# A nanobody against a ribosome hibernation-promoting factor

A methionine stood at the middle of the binding site, on a β-strand running beside a helix. Its backbone could pair with another strand, while its flexible, nonpolar side chain offered a surface to pack against. The target was a ribosome hibernation-promoting factor of the HPF/YfiA family from Gammaproteobacteria, possibly a single domain of it, and the binder was a nanobody of 119 residues.

Target sequence: MDVTDALRDYVGEKLSRLERHFDKITNVQVIMEVEKLKQKIEATLRIAGGEIVANAEHEDMYAAIDLLIDKLDRQ

Starting nanobody: QVQLVESGGGLVQPGGSLRLSCAASGSISVPYSMGWYRQAPGEQRESVASMIDSGRTNYADSVKGRFTISRDNAKNTVALQMNSLKPEDTAVYYCHAIDPAGFIEISYWGQGTQVTVSS

In silico complex, binder last:
Amino acid sequence: MDVTDALRDYVGEKLSRLERHFDKITNVQVIMEVEKLKQKIEATLRIAGGEIVANAEHEDMYAAIDLLIDKLDRQ
Amino acid sequence: QVQLVESGGGLVQPGGSLRLSCAASGSISVPYSMGWYRQAPGEQRESVASMIDSGRTNYADSVKGRFTISRDNAKNTVALQMNSLKPEDTAVYYCHAIDPAGFIEISYWGQGTQVTVSS
């Protein structure tokens, strides 16, 4: 499995759990960026009534994704 | 970890040429779209050129006829040939890749390479 396939699957699995908390997610834009030792991620969720944005960073991209999901889950 | 790494930037005189290259690190799937954006100081980041995996290209009006995007899907690389450069082309050039999956659109950005066109 390619790294991007694994990341996409991981993000998709985590975000599907958020559908319980938000009215009909129609689109998710995820931006991933590497800056030396930092893995940065930002997500914009399009939902009924608007957009929700969150961002996180960590040395490991999977950990950054976990932090991002936690932030979105608390909204 | 996936990283887009730009190269080929530098200082060039008006009318000159530069070739930018961007390679994706690691074992990655072929992105749907790869391309280039640029950002001059005090300006918003703007699209310069893009190419989807089937070969269809899109160019900003300001660069049509002067810039040519090319892509090697086997190596997950994209290049931008910049000819007849003008001072207005001075900017940081960013590699960008898009990997959509259903309702999720994942994009990756490089850290940028400086292109300066000056006498």

All structures and outcomes here were computed, with each change judged from a predicted interface and none measured. Numbering runs sequentially along each chain and follows no antibody scheme.

The methionine was the target's Met32. In the starting model, the nanobody's third binding loop, CDR3, lay along the strand carrying Val28, Val30 and Met32 and also touched Thr4, Arg8 and Leu15 of the helix. The first loop, CDR1, met the target around Asp2. Each round applied one or more swaps to the incumbent, the best design up to that point.

## The paired strand and CDR1

Following E105Q in round 1, the target was predicted to be bound better than by the starting design, and the variant became the incumbent. Glu105 of CDR3 had made backbone hydrogen bonds with the target's Val28 and Val30. Gln105 made them with Val30 and Met32, so the pairing had slid along by two residues. In the shifted pose, the binder's Phe103 gained packing against Arg8 and Val11, its Asp99 gained a hydrogen bond to Thr4, and its Gln1 lost its contacts.

Glutamine has nearly the shape of glutamate but no charge, which may have suited a strand carrying the target's Glu33 and Glu35. Because the whole pose moved, the gain could not be traced to a single contact.

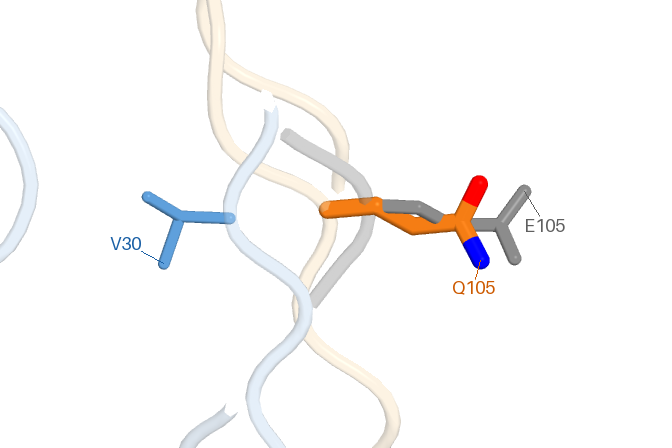
E105Q near the target's Val30, with the old binder laid onto the new pose, the old side chain in gray, the new one in orange and target residues in blue. Each close-up shows one of several predicted models, with close polar atoms joined by dashes; the text follows the consensus of the predictions, so the two can differ.

Under S27K in round 2, predicted binding was about the same, and the incumbent stayed. Ser27 of CDR1 had formed a backbone hydrogen bond with the target's Val3, and Lys27 kept it. The new positive charge found no salt bridge with nearby Asp2, so the longer side chain appeared to add nothing.

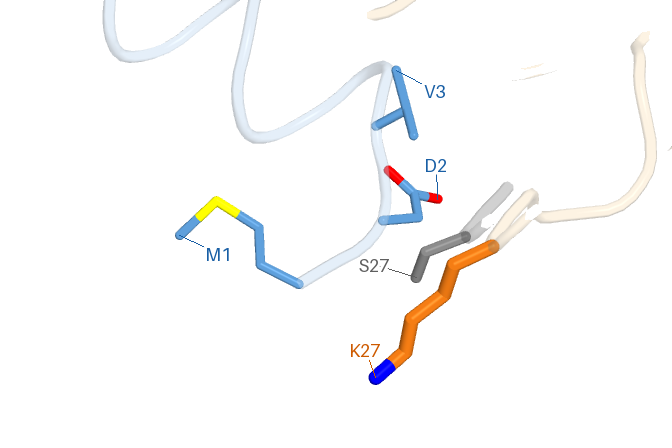
S27K beside the target's Met1, Asp2 and Val3.

Round 3 tried S27L, which underperformed the incumbent in the prediction and was set aside. Leu27 lost the backbone bond to Val3 and made no steady contact with the target. The binder's Val2 also came away from Val3, although its Ile28 began to pack against Asp2. Since lysine had been tolerated, length alone was an unlikely cause. This edge of the interface seemed to prefer a polar side chain to a branched, nonpolar one.

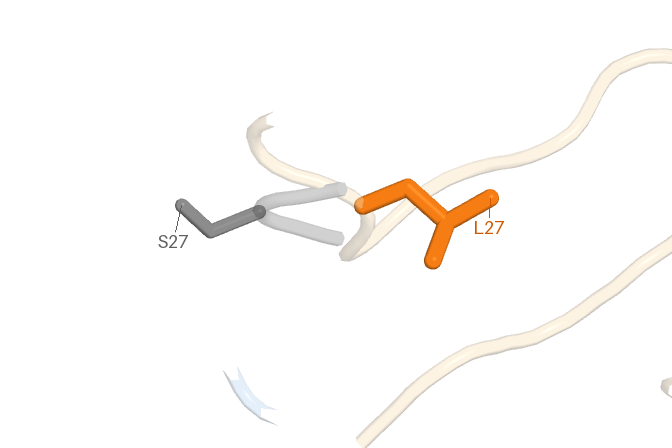
S27L, with the old binder laid onto the new pose and no target residue near enough to be drawn.

Following I106D in round 4, the target was expected to be bound far worse than by the incumbent, and the swap was dropped. Ile106 of CDR3 had packed against Thr4 and Leu7 of the helix and Met32 of the strand, bridging the two. With aspartate there, no reliable binding arrangement emerged. The likely cause was the cost of taking a charged group out of water and placing it among largely nonpolar neighbors, together with the loss of isoleucine's packing.

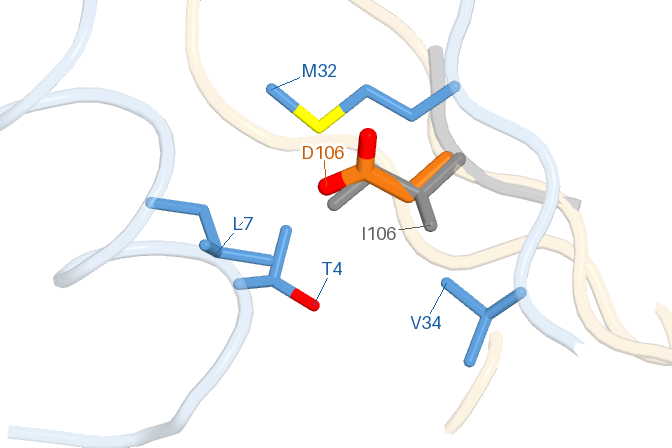
I106D, with the variant laid onto the earlier design's pose, among the target's Thr4, Leu7, Met32 and Val34.

## CDR3 along the helix and strand

Under D99Y in round 5, predicted binding was better, and the swap was carried forward. Asp99 of CDR3 had packed against the target's Thr4 and hydrogen-bonded to it, whereas Tyr99 only grazed it. Elsewhere, CDR1 traded its bond to Val3 for hydrogen bonds from Ser27 and the Ile28 backbone to Asp2. The framework's Arg45 gained a salt bridge with the target's Glu35, while the binder's Val2 lost touch with Val3 and its Tyr108 lost a hydrogen bond to Thr4.

The ring's own contact was too light to explain the improvement. More plausibly, it helped to remove a negative charge from the neighborhood of the target's Asp2 and Asp5.

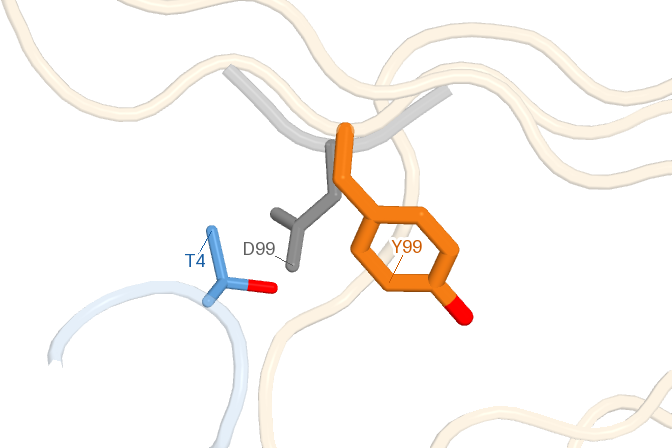
D99Y next to the target's Thr4.

Round 6 set Q105Y against the incumbent, and the variant fell short in predicted binding, so Gln105 stayed. Tyr105 kept the backbone bonds to the target's Val30 and Met32, and the binder's Phe103 even gained packing against Leu15. These contacts did not explain the decline. Lack of charge was evidently not enough at this position, where glutamine was favored over both glutamate and tyrosine.

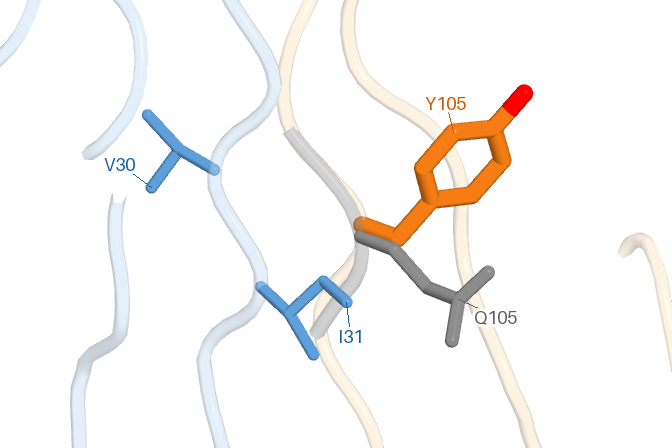
Q105Y beside the target's Val30 and Ile31.

Following I98V in round 7, the target was predicted to be bound about as well as by the incumbent, which kept its place. Neither isoleucine nor valine at this CDR3 position touched the target consistently. Both are nonpolar and branched next to the backbone, so trimming one carbon probably left the loop much as it was.

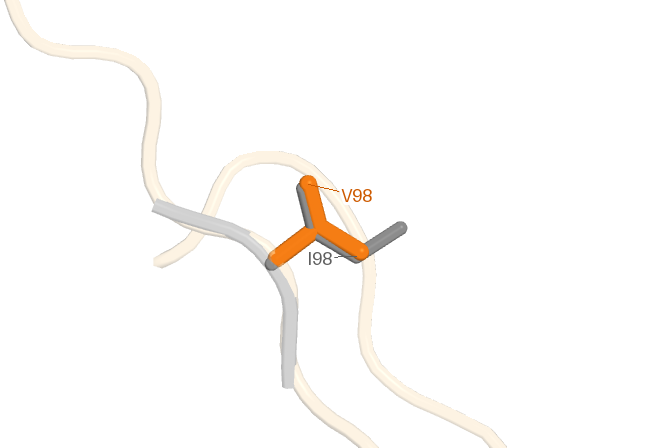
I98V, with no target residue close enough to appear.

Under A101P in round 8, computed binding was far worse, and the swap was discarded. Ala101 of CDR3 had packed against the target's Thr4, but Pro101 had no lasting contact. The binder's Phe103 came off Arg8 and Val11, and its Ile28 lost the bond to Asp2. New hydrogen bonds, from the Tyr99 and Ile104 backbones to Arg8 and from Tyr108 to Thr4, did not compensate. Proline restricts the backbone, and it probably reshaped the loop in a way that drew Phe103 from the helix.

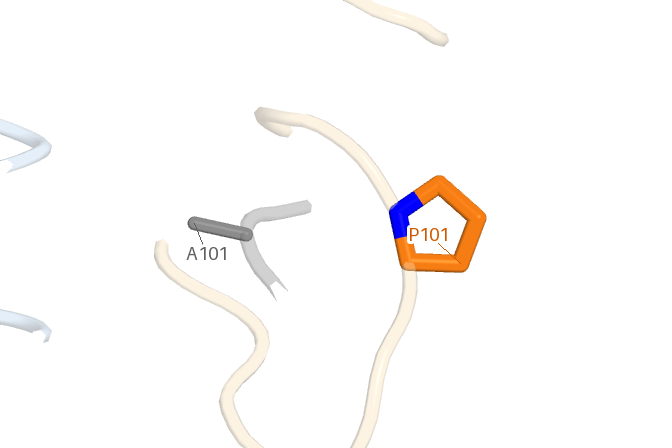
A101P, with the old binder laid onto the new pose and no target residue within drawing range.

In round 9, A101Y underperformed the incumbent in the model and was not kept. Tyr101 packed against Thr4 just as alanine had, so its extra bulk bought no new partner. Meanwhile, CDR1 lost the Ser27 and Ile28 bonds to Asp2, and Phe103 lost its packing against the target's Val28. The large ring may have nudged both loops out of their preferred positions.

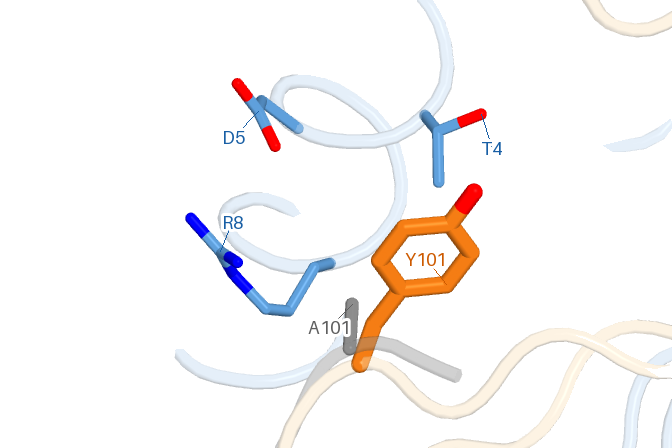
A101Y beside the target's Thr4, Asp5 and Arg8.

Following F103L in round 10, the target was predicted to be bound far worse than by the incumbent, and Phe103 was retained. This CDR3 ring had lain between helix and strand, against the target's Arg8, Val11, Gly12, Val28 and Val30, while its backbone bonded to Val30. The leucine variant could not be placed on the target with confidence.

Being hydrophobic was therefore not sufficient here. Glycine has no side chain, so Gly12 presumably left a hollow in the helix surface that a broad, flat ring could cover better than a smaller, branched group.

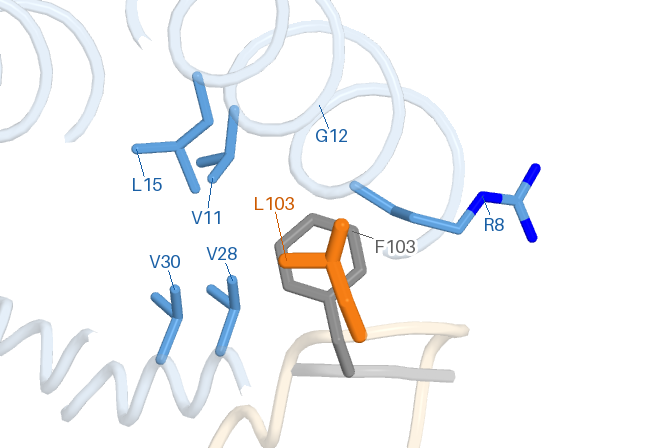
F103L among the target's Arg8, Val11, Gly12, Leu15, Val28 and Val30.

Under A101D in round 11, predicted binding was worse, and alanine again stayed. In place of alanine's contact with Thr4, Asp101 packed against the target's Arg8 and formed a salt bridge with it, but also sat close to the like-charged Asp5. The binder's Gln1 gained packing against Val3, while Phe103 lost contact with Gly12. Repulsion and the disturbed ring may have outweighed the salt bridge. All three replacements at position 101 had cost Phe103 some packing, which suggested that alanine served by letting the ring settle.

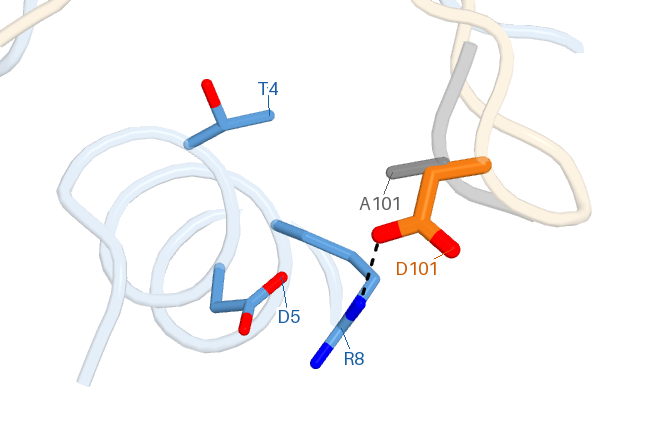
A101D near the target's Thr4, Asp5 and Arg8.

Round 12 brought Y99R, which roughly matched the incumbent in the prediction and did not replace it. Where tyrosine had only brushed Thr4, Arg99 packed against it and formed salt bridges with the target's Asp2 and Asp5. CDR1 rearranged, losing the Ser27 and Ile28 bonds to Asp2 while gaining backbone bonds from Ser27 to Val3 and from Ser29 to Asp2.

Exposed salt bridges often yield little, because the charges were already well solvated by water. The tie fitted the idea that avoiding a negative charge at position 99 mattered more than supplying a positive one.

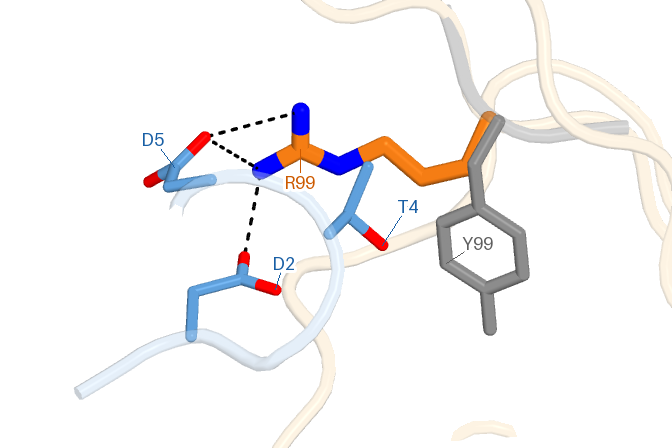
Y99R beside the target's Asp2, Thr4 and Asp5.

Following S29R+F103D in round 13, the target was expected to be bound worse than by the incumbent, and neither swap was kept. Ser29 of CDR1 had scarcely touched Asp2. Arg29 gained a hydrogen bond to Thr4 and a salt bridge with Asp5, but approached the target's positively charged Arg8. Asp103 gave up the ring's packing and the backbone bond to Val30, only skimming Val28, Gln29 and Val30. Given the leucine result, losing the ring was the likelier cause, although the two swaps were not tested separately.

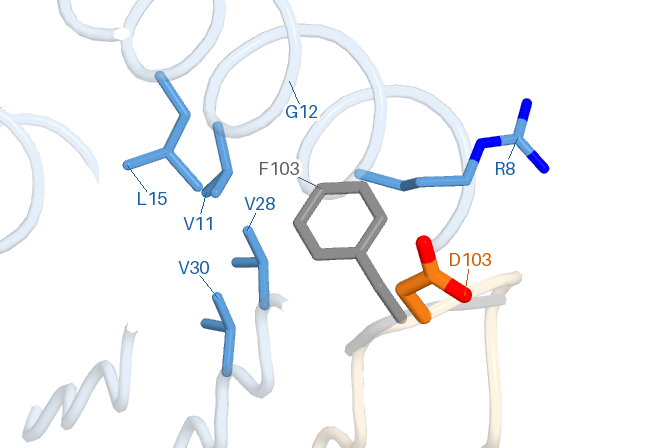
F103D amid the target's Arg8, Val11, Gly12, Leu15, Val28 and Val30.

## The CDR3 strand and its side chains

Under I104V+Y108A in round 14, predicted binding was better, and both CDR3 swaps entered the incumbent. Val104 packed against the target's Arg8, Val30 and Met32, as isoleucine had. Tyr108 had packed against Val34, which Ala108 hardly reached. The binder's Gln1 gained a hydrogen bond to Asp60, the backbone bond to Asp2 passed from Ile28 to Ser29, and the Arg45 salt bridge with Glu35 disappeared.

Smaller side chains may have let the paired strands sit together more comfortably. The contacts offered no clear explanation, however, and neither swap could be credited alone.

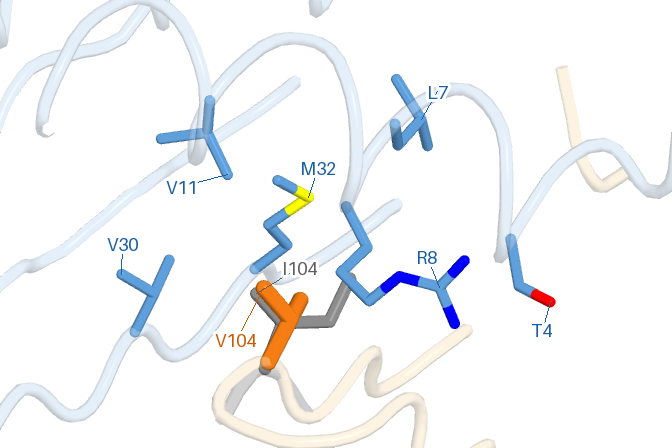
I104V with the target's Thr4, Leu7, Arg8, Val11, Val30 and Met32.

In round 15, S107H outperformed the incumbent in the model and took its place. Ser107 of CDR3 had made backbone hydrogen bonds with the target's Met32 and Val34. His107 kept them and added packing against Glu33, a contact that the framework's Trp109 gave up. The binder's Ile28 packed against Asp2 and took back the backbone bond from Ser29, while Gln1 lost its bond to Asp60. Histidine's polar ring probably suited the acidic neighbor, covering more of it than serine could without disturbing the strand pairing.

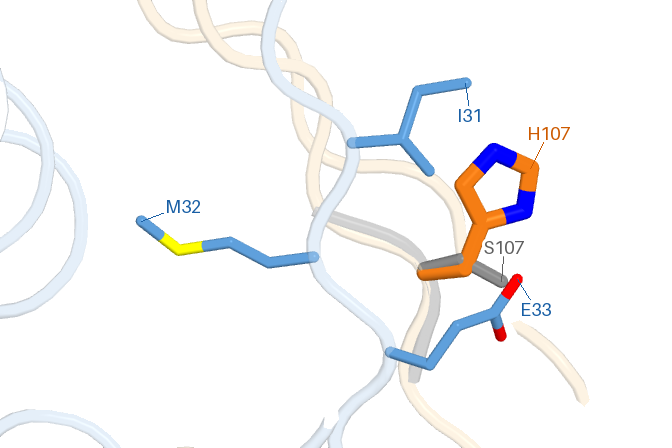
S107H alongside the target's Ile31, Met32 and Glu33.

Following F103P in round 16, the target was predicted to be bound far worse than by the incumbent, and the swap was rejected. Pro103 preserved a backbone bond with Val30 but none of phenylalanine's packing against helix or strand. The binder's Ala101 also left Thr4, although Ser29 gained a hydrogen bond to it. With the backbone bond still present, the loss pointed once more to the missing aromatic ring, perhaps compounded by proline's rigidity.

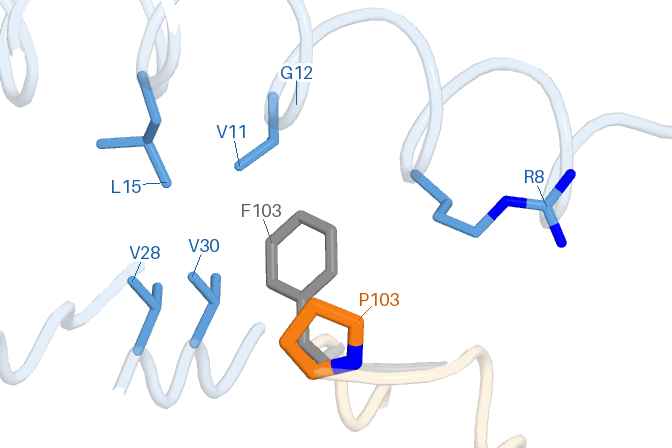
F103P surrounded by the target's Arg8, Val11, Gly12, Leu15, Val28 and Val30.

## What the target wanted from a binder

The best design was the incumbent from round 15, carrying D99Y+I104V+E105Q+S107H+Y108A. Its interface was modelled with confidence, and it was predicted to bind far better than the starting nanobody.

Final nanobody: QVQLVESGGGLVQPGGSLRLSCAASGSISVPYSMGWYRQAPGEQRESVASMIDSGRTNYADSVKGRFTISRDNAKNTVALQMNSLKPEDTAVYYCHAIYPAGFVQIHAWGQGTQVTVSS

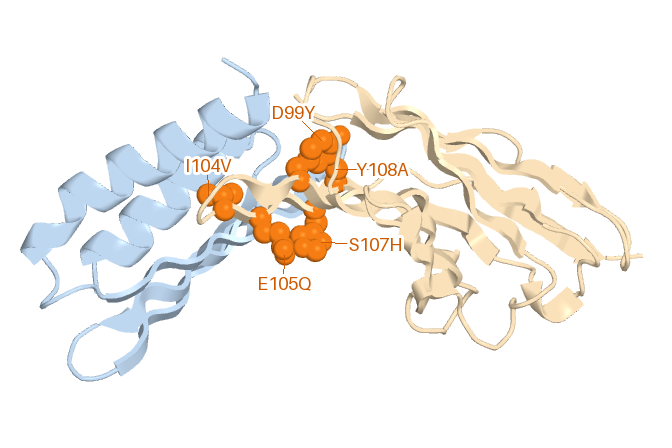
The whole final complex, with the target in pale blue, the binder in pale orange and side chains that differ from the start as orange spheres.

The predictions favored a binder that paired its backbone, through positions 103, 105, 107 and 109, with the target's Val30, Met32 and Val34, while filling the space between strand and helix with nonpolar side chains. That meant phenylalanine at 103 against Arg8, Val11, Gly12, Val28 and Val30, valine or isoleucine at 104, and isoleucine at 106 against Thr4 and Met32.

Around this core, they favored alanine at 101, glutamine at 105 and histidine at 107 beside the target's Glu33. Tyrosine and arginine served about equally at 99, as did serine and lysine at 27. Alanine at 108 was supported only in combination with valine at 104.

They disfavored every tested replacement of Phe103, acidic residues at 99, 101, 105 and 106, proline or tyrosine at 101, tyrosine at 105 and leucine at 27. No design that gained a salt bridge at a swapped position improved on the incumbent, so the predictions favored preserving the strand pairing and the seat of the aromatic ring over adding charge pairs at the rim.